# A minibinder against a Bacillaceae RNA polymerase sigma factor

The starting design is a 71-residue minibinder whose three helices lie against a mostly helical surface of an RNA polymerase sigma factor from Bacillaceae. All structures and binding outcomes here are computed, not measured in the lab.

Target sequence: MGNHKERLILEWYEQYGTELFRFVWIMLGTKEGCDDIVHDTFLKAWSAIDRFEEKSSVKTWLFAIAKHKVLDEIRRQKRRRIFLRRLAESYIPSGLDVQKIVELKEEAKELMKQIQELKPNYRIVIILSKVEECTSKEIAEILGWSEAKVRKTLSRAIQMLKKEKWMKGGDGIERSI

Starting binder sequence: SARARARRRWRLNARYFRRALRRMPPDDSEERLRRAMRAAVREIREDGPPGPYDREDFIDEALREIRDAVR

Predicted complex (target, then binder):
Amino acid sequence: MGNHKERLILEWYEQYGTELFRFVWIMLGTKEGCDDIVHDTFLKAWSAIDRFEEKSSVKTWLFAIAKHKVLDEIRRQKRRRIFLRRLAESYIPSGLDVQKIVELKEEAKELMKQIQELKPNYRIVIILSKVEECTSKEIAEILGWSEAKVRKTLSRAIQMLKKEKWMKGGDGIERSI
Amino acid sequence: SARARARRRWRLNARYFRRALRRMPPDDSEERLRRAMRAAVREIREDGPPGPYDREDFIDEALREIRDAVR
């Protein structure tokens, strides 16, 4: 049993590791820490493999796990940023790193910045649809949404990126989470 | 392509991961897997081919796919 589970995890690591790493990197805006999140995804898959019901593909199951982990990391980074900002207001300036976009071409830097300004759920949908080429059905499974909500959210995310001046859409902010 | 290079790098990661597991005592625990993954990454960084630009090219290509789909 342990050899079978190890063999499956190794196969999936090899097969899906690249796509998961890409998803996590674009979600976070930096390659730093992405390996850890991808590895934590496979560790969670290991602990949950006996309960995997195969109602979805292995790919959508792994992406659902990774999505949870990357959202947790985004929340953790947001809390750290608030804490560091509070320290700077108190007595100790720390040189805040708001975001690291590591060594991308200028065009890619600008697009990555625009993507980071999207609420996480808009970000997830556009990456899974356009980079990972997931169907609306697969994305719905990953997010626990209806396919109609996926299509609506994707359309909205595309509109936000097209406008170039998207930053002040209060309606979009509340509904993306 | 950058996608093919990234996939080849990830296959190397998996080979090192498998090797690290075989060096450890048999144990059906999450900590064993965690240690093996960390060891694989460390060994590749020390002994494997350098390839940070491969990973950056990979992301640049993916970002262009989003831009093209939006345009």

The binder's first helix runs along target Leu10, Tyr13 and Glu14, and its second rests on target His39, Leu43 and Trp46. The third stretches from target Arg22 and Trp25 across a nonpolar patch around Leu111 and Val131. Each design is compared with the baseline, the best design so far, and its changes carry forward only if it does better.

## The first helix and its neighbours

Would A14N with L33I hurt the binder's predicted grip on the target? Yes, the pair weakens it. Binder Asn14 keeps alanine's contact with target Glu14, adds a hydrogen bond to it and reaches Tyr13, while binder Ile33 meets target Leu43 and Trp46 as leucine does. These contacts do not explain the loss.

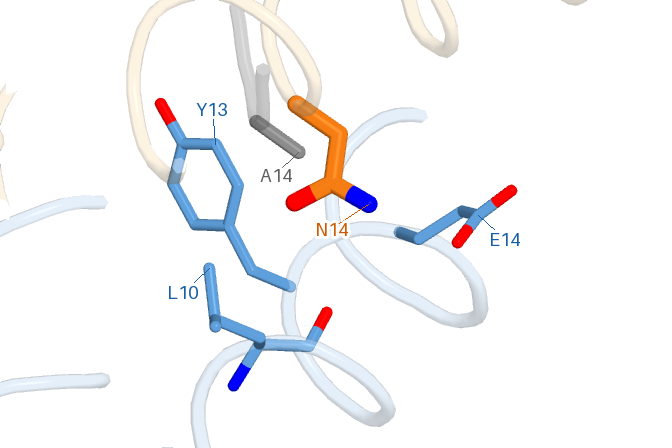
A14N beside target Leu10, Tyr13 and Glu14, with the old side chain gray, the new one orange and target residues blue. Only one of the repeated predictions is pictured each time, with dashes for its possible hydrogen bonds; the text follows the consensus of the predictions, so the two can differ.

Suppose W10Y and F58G are introduced: what happens to binding? It is predicted to weaken. Binder Tyr10 hydrogen-bonds to the backbone of target Gly17, but its smaller ring loses tryptophan's contacts with target Phe21 and Val38. Binder Gly58 gives up phenylalanine's packing against target Thr18 and Arg22, and glycine may also loosen the helix. Either change could be responsible.

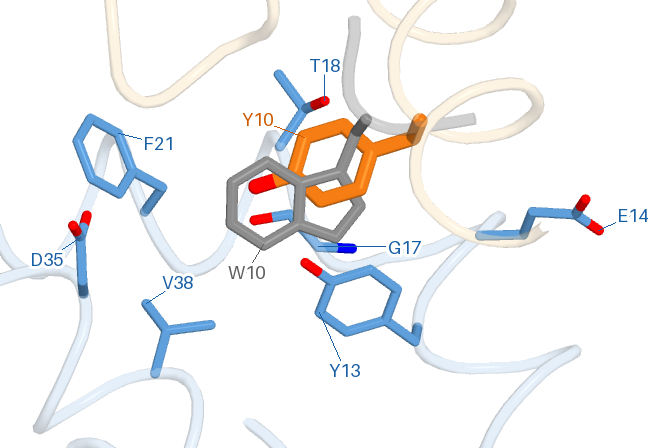
W10Y among target residues including Tyr13, Gly17, Phe21 and Val38.

Is the R3K design expected to hold onto the target as well as before? Yes, about as well. Binder Arg3 sits near the positive charge of target Arg22, and lysine leaves that pairing of like charges in place.

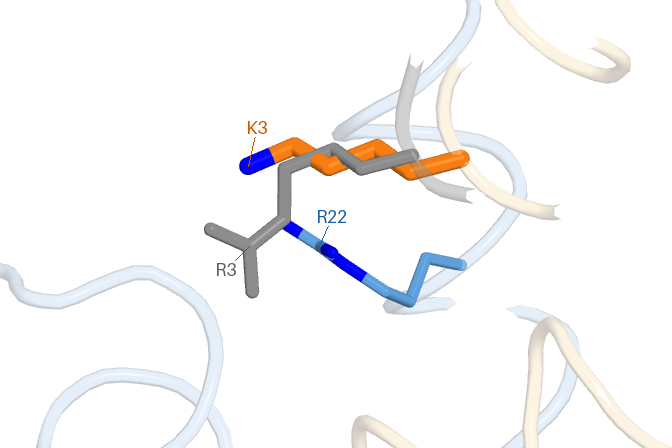
R3K next to target Arg22.

## Nonpolar patches along the three helices

Is the design with L33E and L63M predicted to bind more strongly? No, it appears to bind far more weakly. It has no reliable placement, so its contacts are unknown. In the baseline, binder Leu33 lies against target Leu43 and Trp46, and binder Leu63 against target Ala108, Leu111 and Met112. Methionine stays nonpolar, which makes the charged glutamate the likelier cause, though neither change is tested alone.

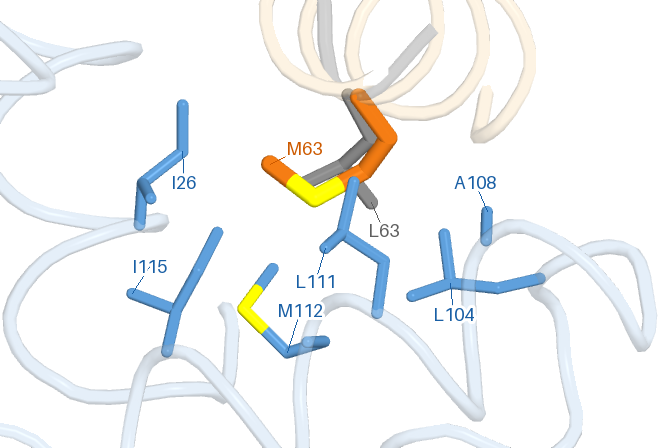
L63M with target residues including Ala108, Leu111 and Met112.

Should A6K with L21H be avoided? Yes, predicted binding drops sharply, and the binder's position becomes uncertain. Binder Ala6 only grazes target Thr18, whereas binder Leu21 rests on target Glu6 and Leu10. A polar histidine may replace that packing poorly, or the long lysine may crowd the interface.

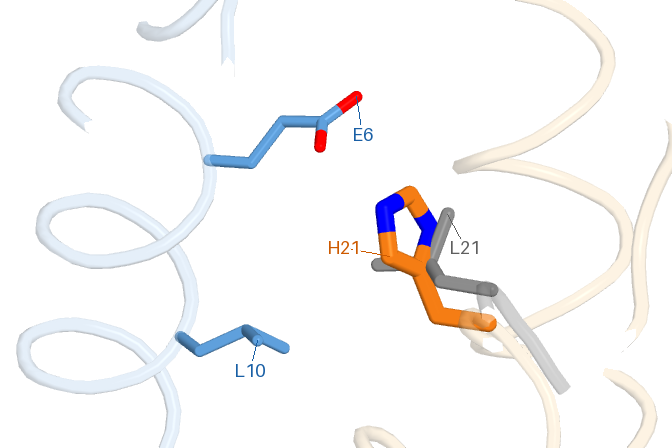
L21H beside target Glu6 and Leu10.

Would L33Y with A62R hurt the modelled grip? Yes, severely, leaving no dependable bound arrangement. Binder Ala62 fits against target Arg22 and Val131, so arginine there plausibly brings too much bulk along with a repelling charge. Tyrosine may also be too large for the place binder Leu33 occupies beside target Leu43 and Trp46.

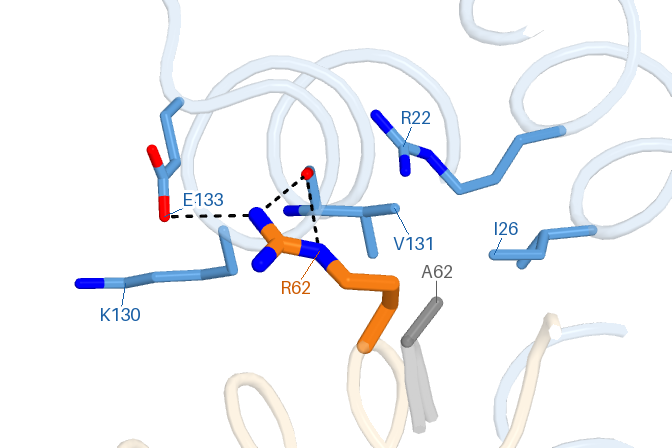
A62R with target residues including Arg22, Lys130 and Val131.

Suppose R32L and I59V go into the binder: how does binding respond? It is predicted to weaken greatly, and the complex cannot be modelled with confidence. Leucine cannot keep the salt bridge between binder Arg32 and target Glu6. Valine is shorter than binder Ile59 and may fall short of target Trp25 and Leu104. The two effects cannot be separated.

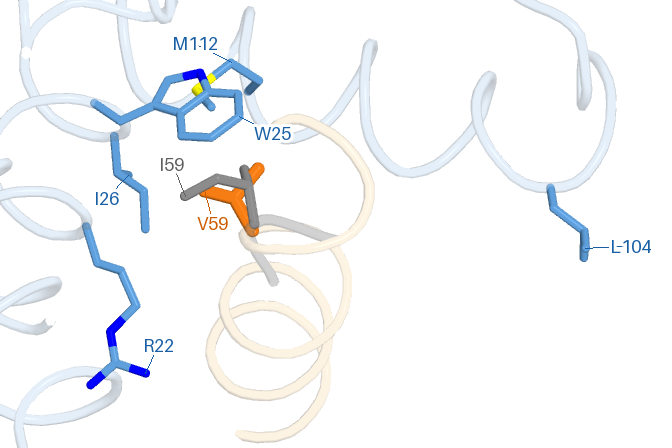
I59V with target residues including Trp25, Ile26 and Leu104.

Does the design with R34Y and I66F still hold on as well in the prediction? No, it holds on far less well, with no clear placement. Tyrosine removes the charge that pairs binder Arg34 with target Asp40. Binder Ile66 nestles among target Ile115, Ile126 and Val131, where a rigid phenylalanine ring may not fit despite being nonpolar.

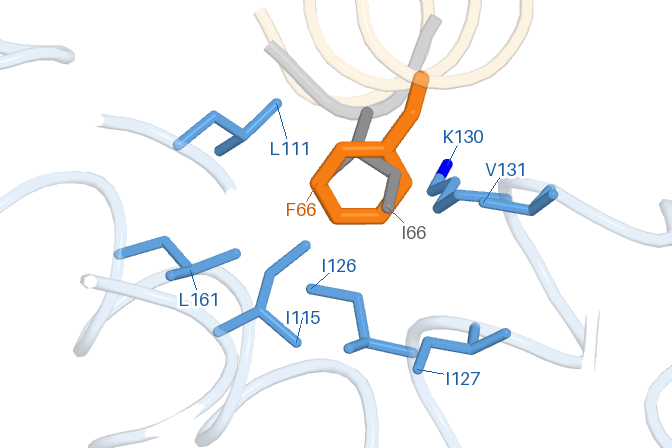
I66F with target residues including Ile115, Ile126 and Val131.

## The faces of the first and third helices

Is the L63Y design predicted to bind more strongly? No, it appears comparable. Binder Tyr63 keeps leucine's contacts with target Ala108, Leu111 and Met112 and extends to Ile26 and Ile115, while binder Asp60 gains contact with target Leu104. The site evidently has room for a ring, but the extra packing brings no clear benefit. This tolerance adds to the suspicion that L33E drives the loss when paired with L63M.

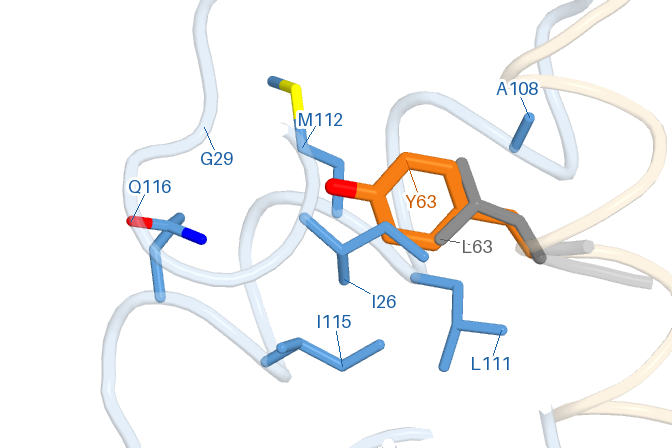
L63Y with target residues including Ile26, Ala108, Leu111, Met112 and Ile115.

Should F58N be avoided? No, it boosts predicted binding, and this design becomes the baseline. On the binder's third helix, Phe58 lies against target Thr18 and Arg22, whereas Asn58 makes a hydrogen bond to Arg22. A small polar partner seems to suit that charged side chain better than a ring does. Since phenylalanine is dispensable, the earlier loss with W10Y and F58G may reflect the missing tryptophan, or glycine's flexibility and lack of a side chain.

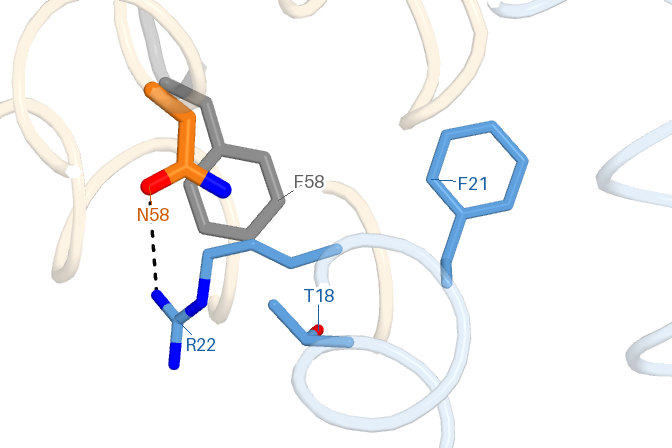
F58N beside target Thr18, Phe21 and Arg22.

Would R18A with R55Q hurt the predicted grip? No, the pair improves it greatly, and both changes join F58N in the baseline. Binder Ala18 still touches target Leu10, though it loses the salt bridge that Arg18 makes with target Glu14 in the F58N design. Binder Gln55 meets target Phe21 just as arginine does, and neighbouring binder Asp54 gains a salt bridge with target Lys31. Removing two long, positive side chains may let the helices settle better, but neither change can take the credit alone.

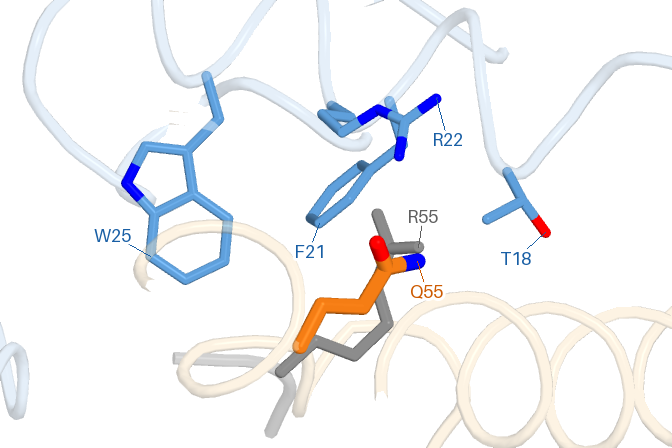
R55Q with target Thr18, Phe21, Arg22 and Trp25.

Suppose R7T and R67Y are introduced: what becomes of binding? It is expected to weaken greatly. Binder Arg7 forms a salt bridge with target Glu19, while the short Thr7 merely brushes target Thr18. Binder Arg67 pairs with target Glu107 and touches Leu111, while Tyr67 leans on target Lys165 instead. Hydrogen bonds to target Tyr13 and His39 vanish elsewhere. Losing both charge pairs is a plausible cause.

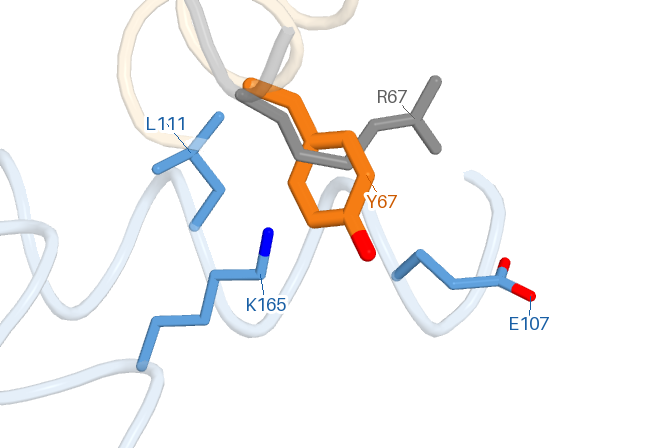
R67Y with target Glu107, Leu111 and Lys165.

Is the design with R11H and L63A expected to hold on as well as the baseline? Yes, about as well, so the baseline stays. Binder His11 hydrogen-bonds to target Glu14, which Arg11 rests against. Binder Ala63 keeps target Ala108 and Leu111 but loses Met112, and binder Ile66 gains contact with target Leu111. Position 63 appears to accept small side chains as well as large ones, although the two changes could offset each other.

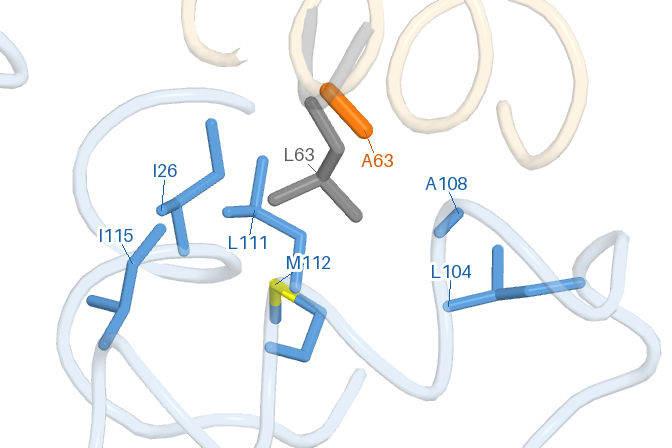
L63A with target residues including Ala108, Leu111 and Met112.

Is the design with Q55D and I59D predicted to bind more strongly? No, it appears far weaker and has no trustworthy placement. In the baseline, binder Gln55 touches target Phe21, and binder Ile59 sits among target Arg22, Trp25, Ile26 and Leu104. Burying two short, negative side chains against this largely nonpolar surface is probably costly, because they must shed water with little in return.

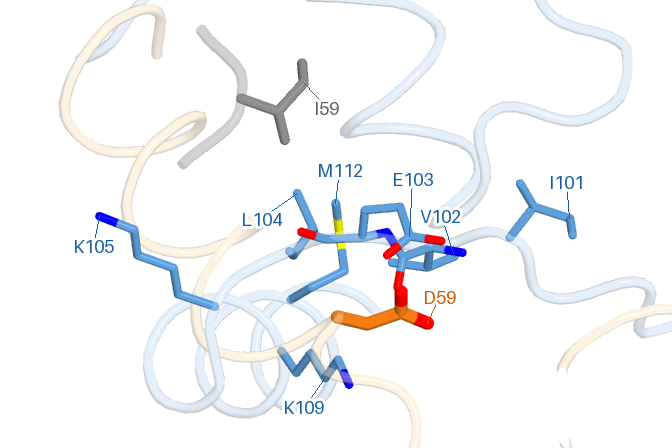
I59D, laid onto the earlier design's pose, with target residues including Glu103, Leu104 and Lys105.

Should W10L be avoided? Yes, computed binding drops steeply. Binder Trp10 spans target Tyr13, Glu14, Gly17, Thr18, Phe21 and Val38 and hydrogen-bonds to the Tyr13 backbone. Leucine keeps only the packing with Tyr13, Gly17 and Thr18. Other contacts along the helix also go, including the salt bridge from binder Arg7 to target Glu19. Both leucine and tyrosine miss Phe21 and Val38, suggesting that the reach of tryptophan's double ring matters.

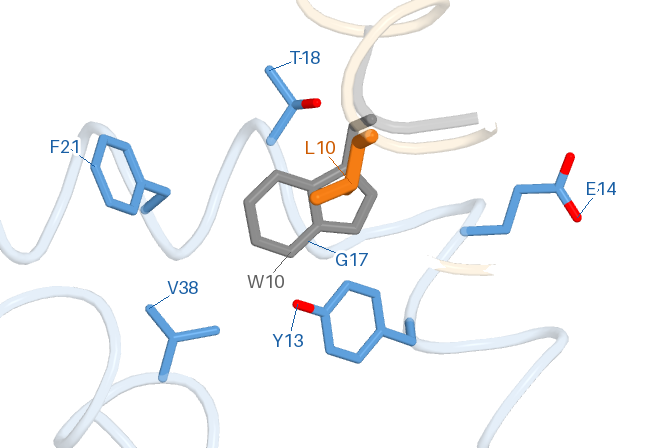
W10L among target residues including Tyr13, Gly17, Phe21 and Val38.

## The second helix and its surroundings

Would I44V with P49L hurt the modelled grip? No, the pair improves it, and both changes enter the baseline. Binder position 44 is in the second helix and position 49 in the following loop, and neither touches the target steadily before or after. Elsewhere, binder Asp28 gains a backbone hydrogen bond with target Trp46, and binder Asn13 loses its packing against target Tyr13. A shift in the binder's own shape is possible, but the contacts do not settle the cause.

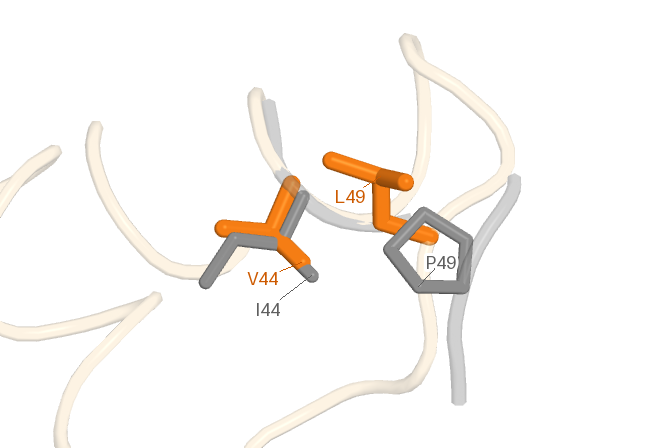
I44V and P49L, with no target residue close enough to be drawn.

Suppose A14S and R38Y are introduced: what happens to binding? The prediction shows little difference, so neither is kept. Binder Ser14 touches target Tyr13 and Glu14 as alanine does. Binder Tyr38 trades arginine's salt bridge with target Asp36 for a hydrogen bond to it and contact with target His39, which may be a roughly even exchange.

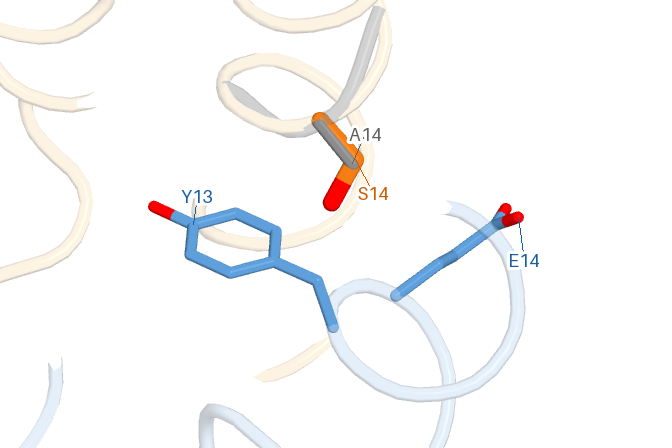
A14S beside target Tyr13 and Glu14.

## The whole interface

The best design carries R18A, I44V, P49L, R55Q and F58N. It is predicted to bind far better than the starting design, and its interface is modelled with confidence.

Final binder sequence: SARARARRRWRLNARYFARALRRMPPDDSEERLRRAMRAAVREVREDGLPGPYDQEDNIDEALREIRDAVR

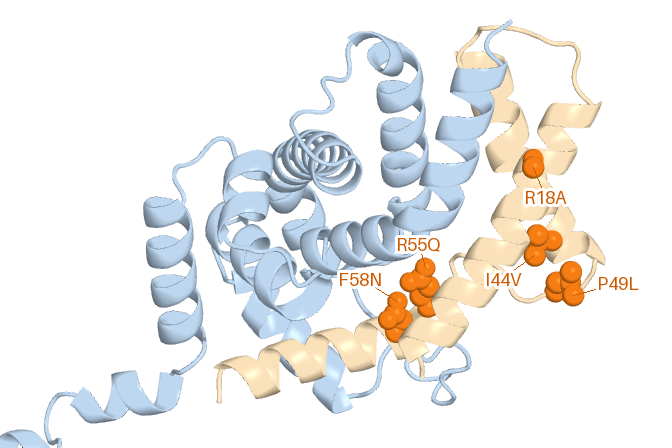
The final complex, with the target pale blue, the binder pale orange and side chains that differ from the start as orange spheres.

What does this target want from a binder? The predictions most clearly favor tryptophan at binder position 10, reaching target Phe21 and Val38, and asparagine at 58, hydrogen-bonded to target Arg22. They also favor alanine at 18 together with glutamine at 55 over two arginines, and valine at 44 together with leucine at 49, away from the contact surface.

On the less direct evidence of paired changes, they favor keeping the nonpolar binder residues Leu21, Leu33, Ile59 and Ile66, a small residue at 62, and the binder arginines at 7, 32 and 67 that pair with target Glu19, Glu6 and Glu107. Binder position 63 appears tolerant of different sizes.

The predictions argue against shrinking binder Trp10, and suggest avoiding negative charges on the nonpolar contacts at 33, 55 and 59, or added bulk at 62 and 66. They favor side chains matched to the local shape and charge, since extra contacts alone do not reliably improve predicted binding.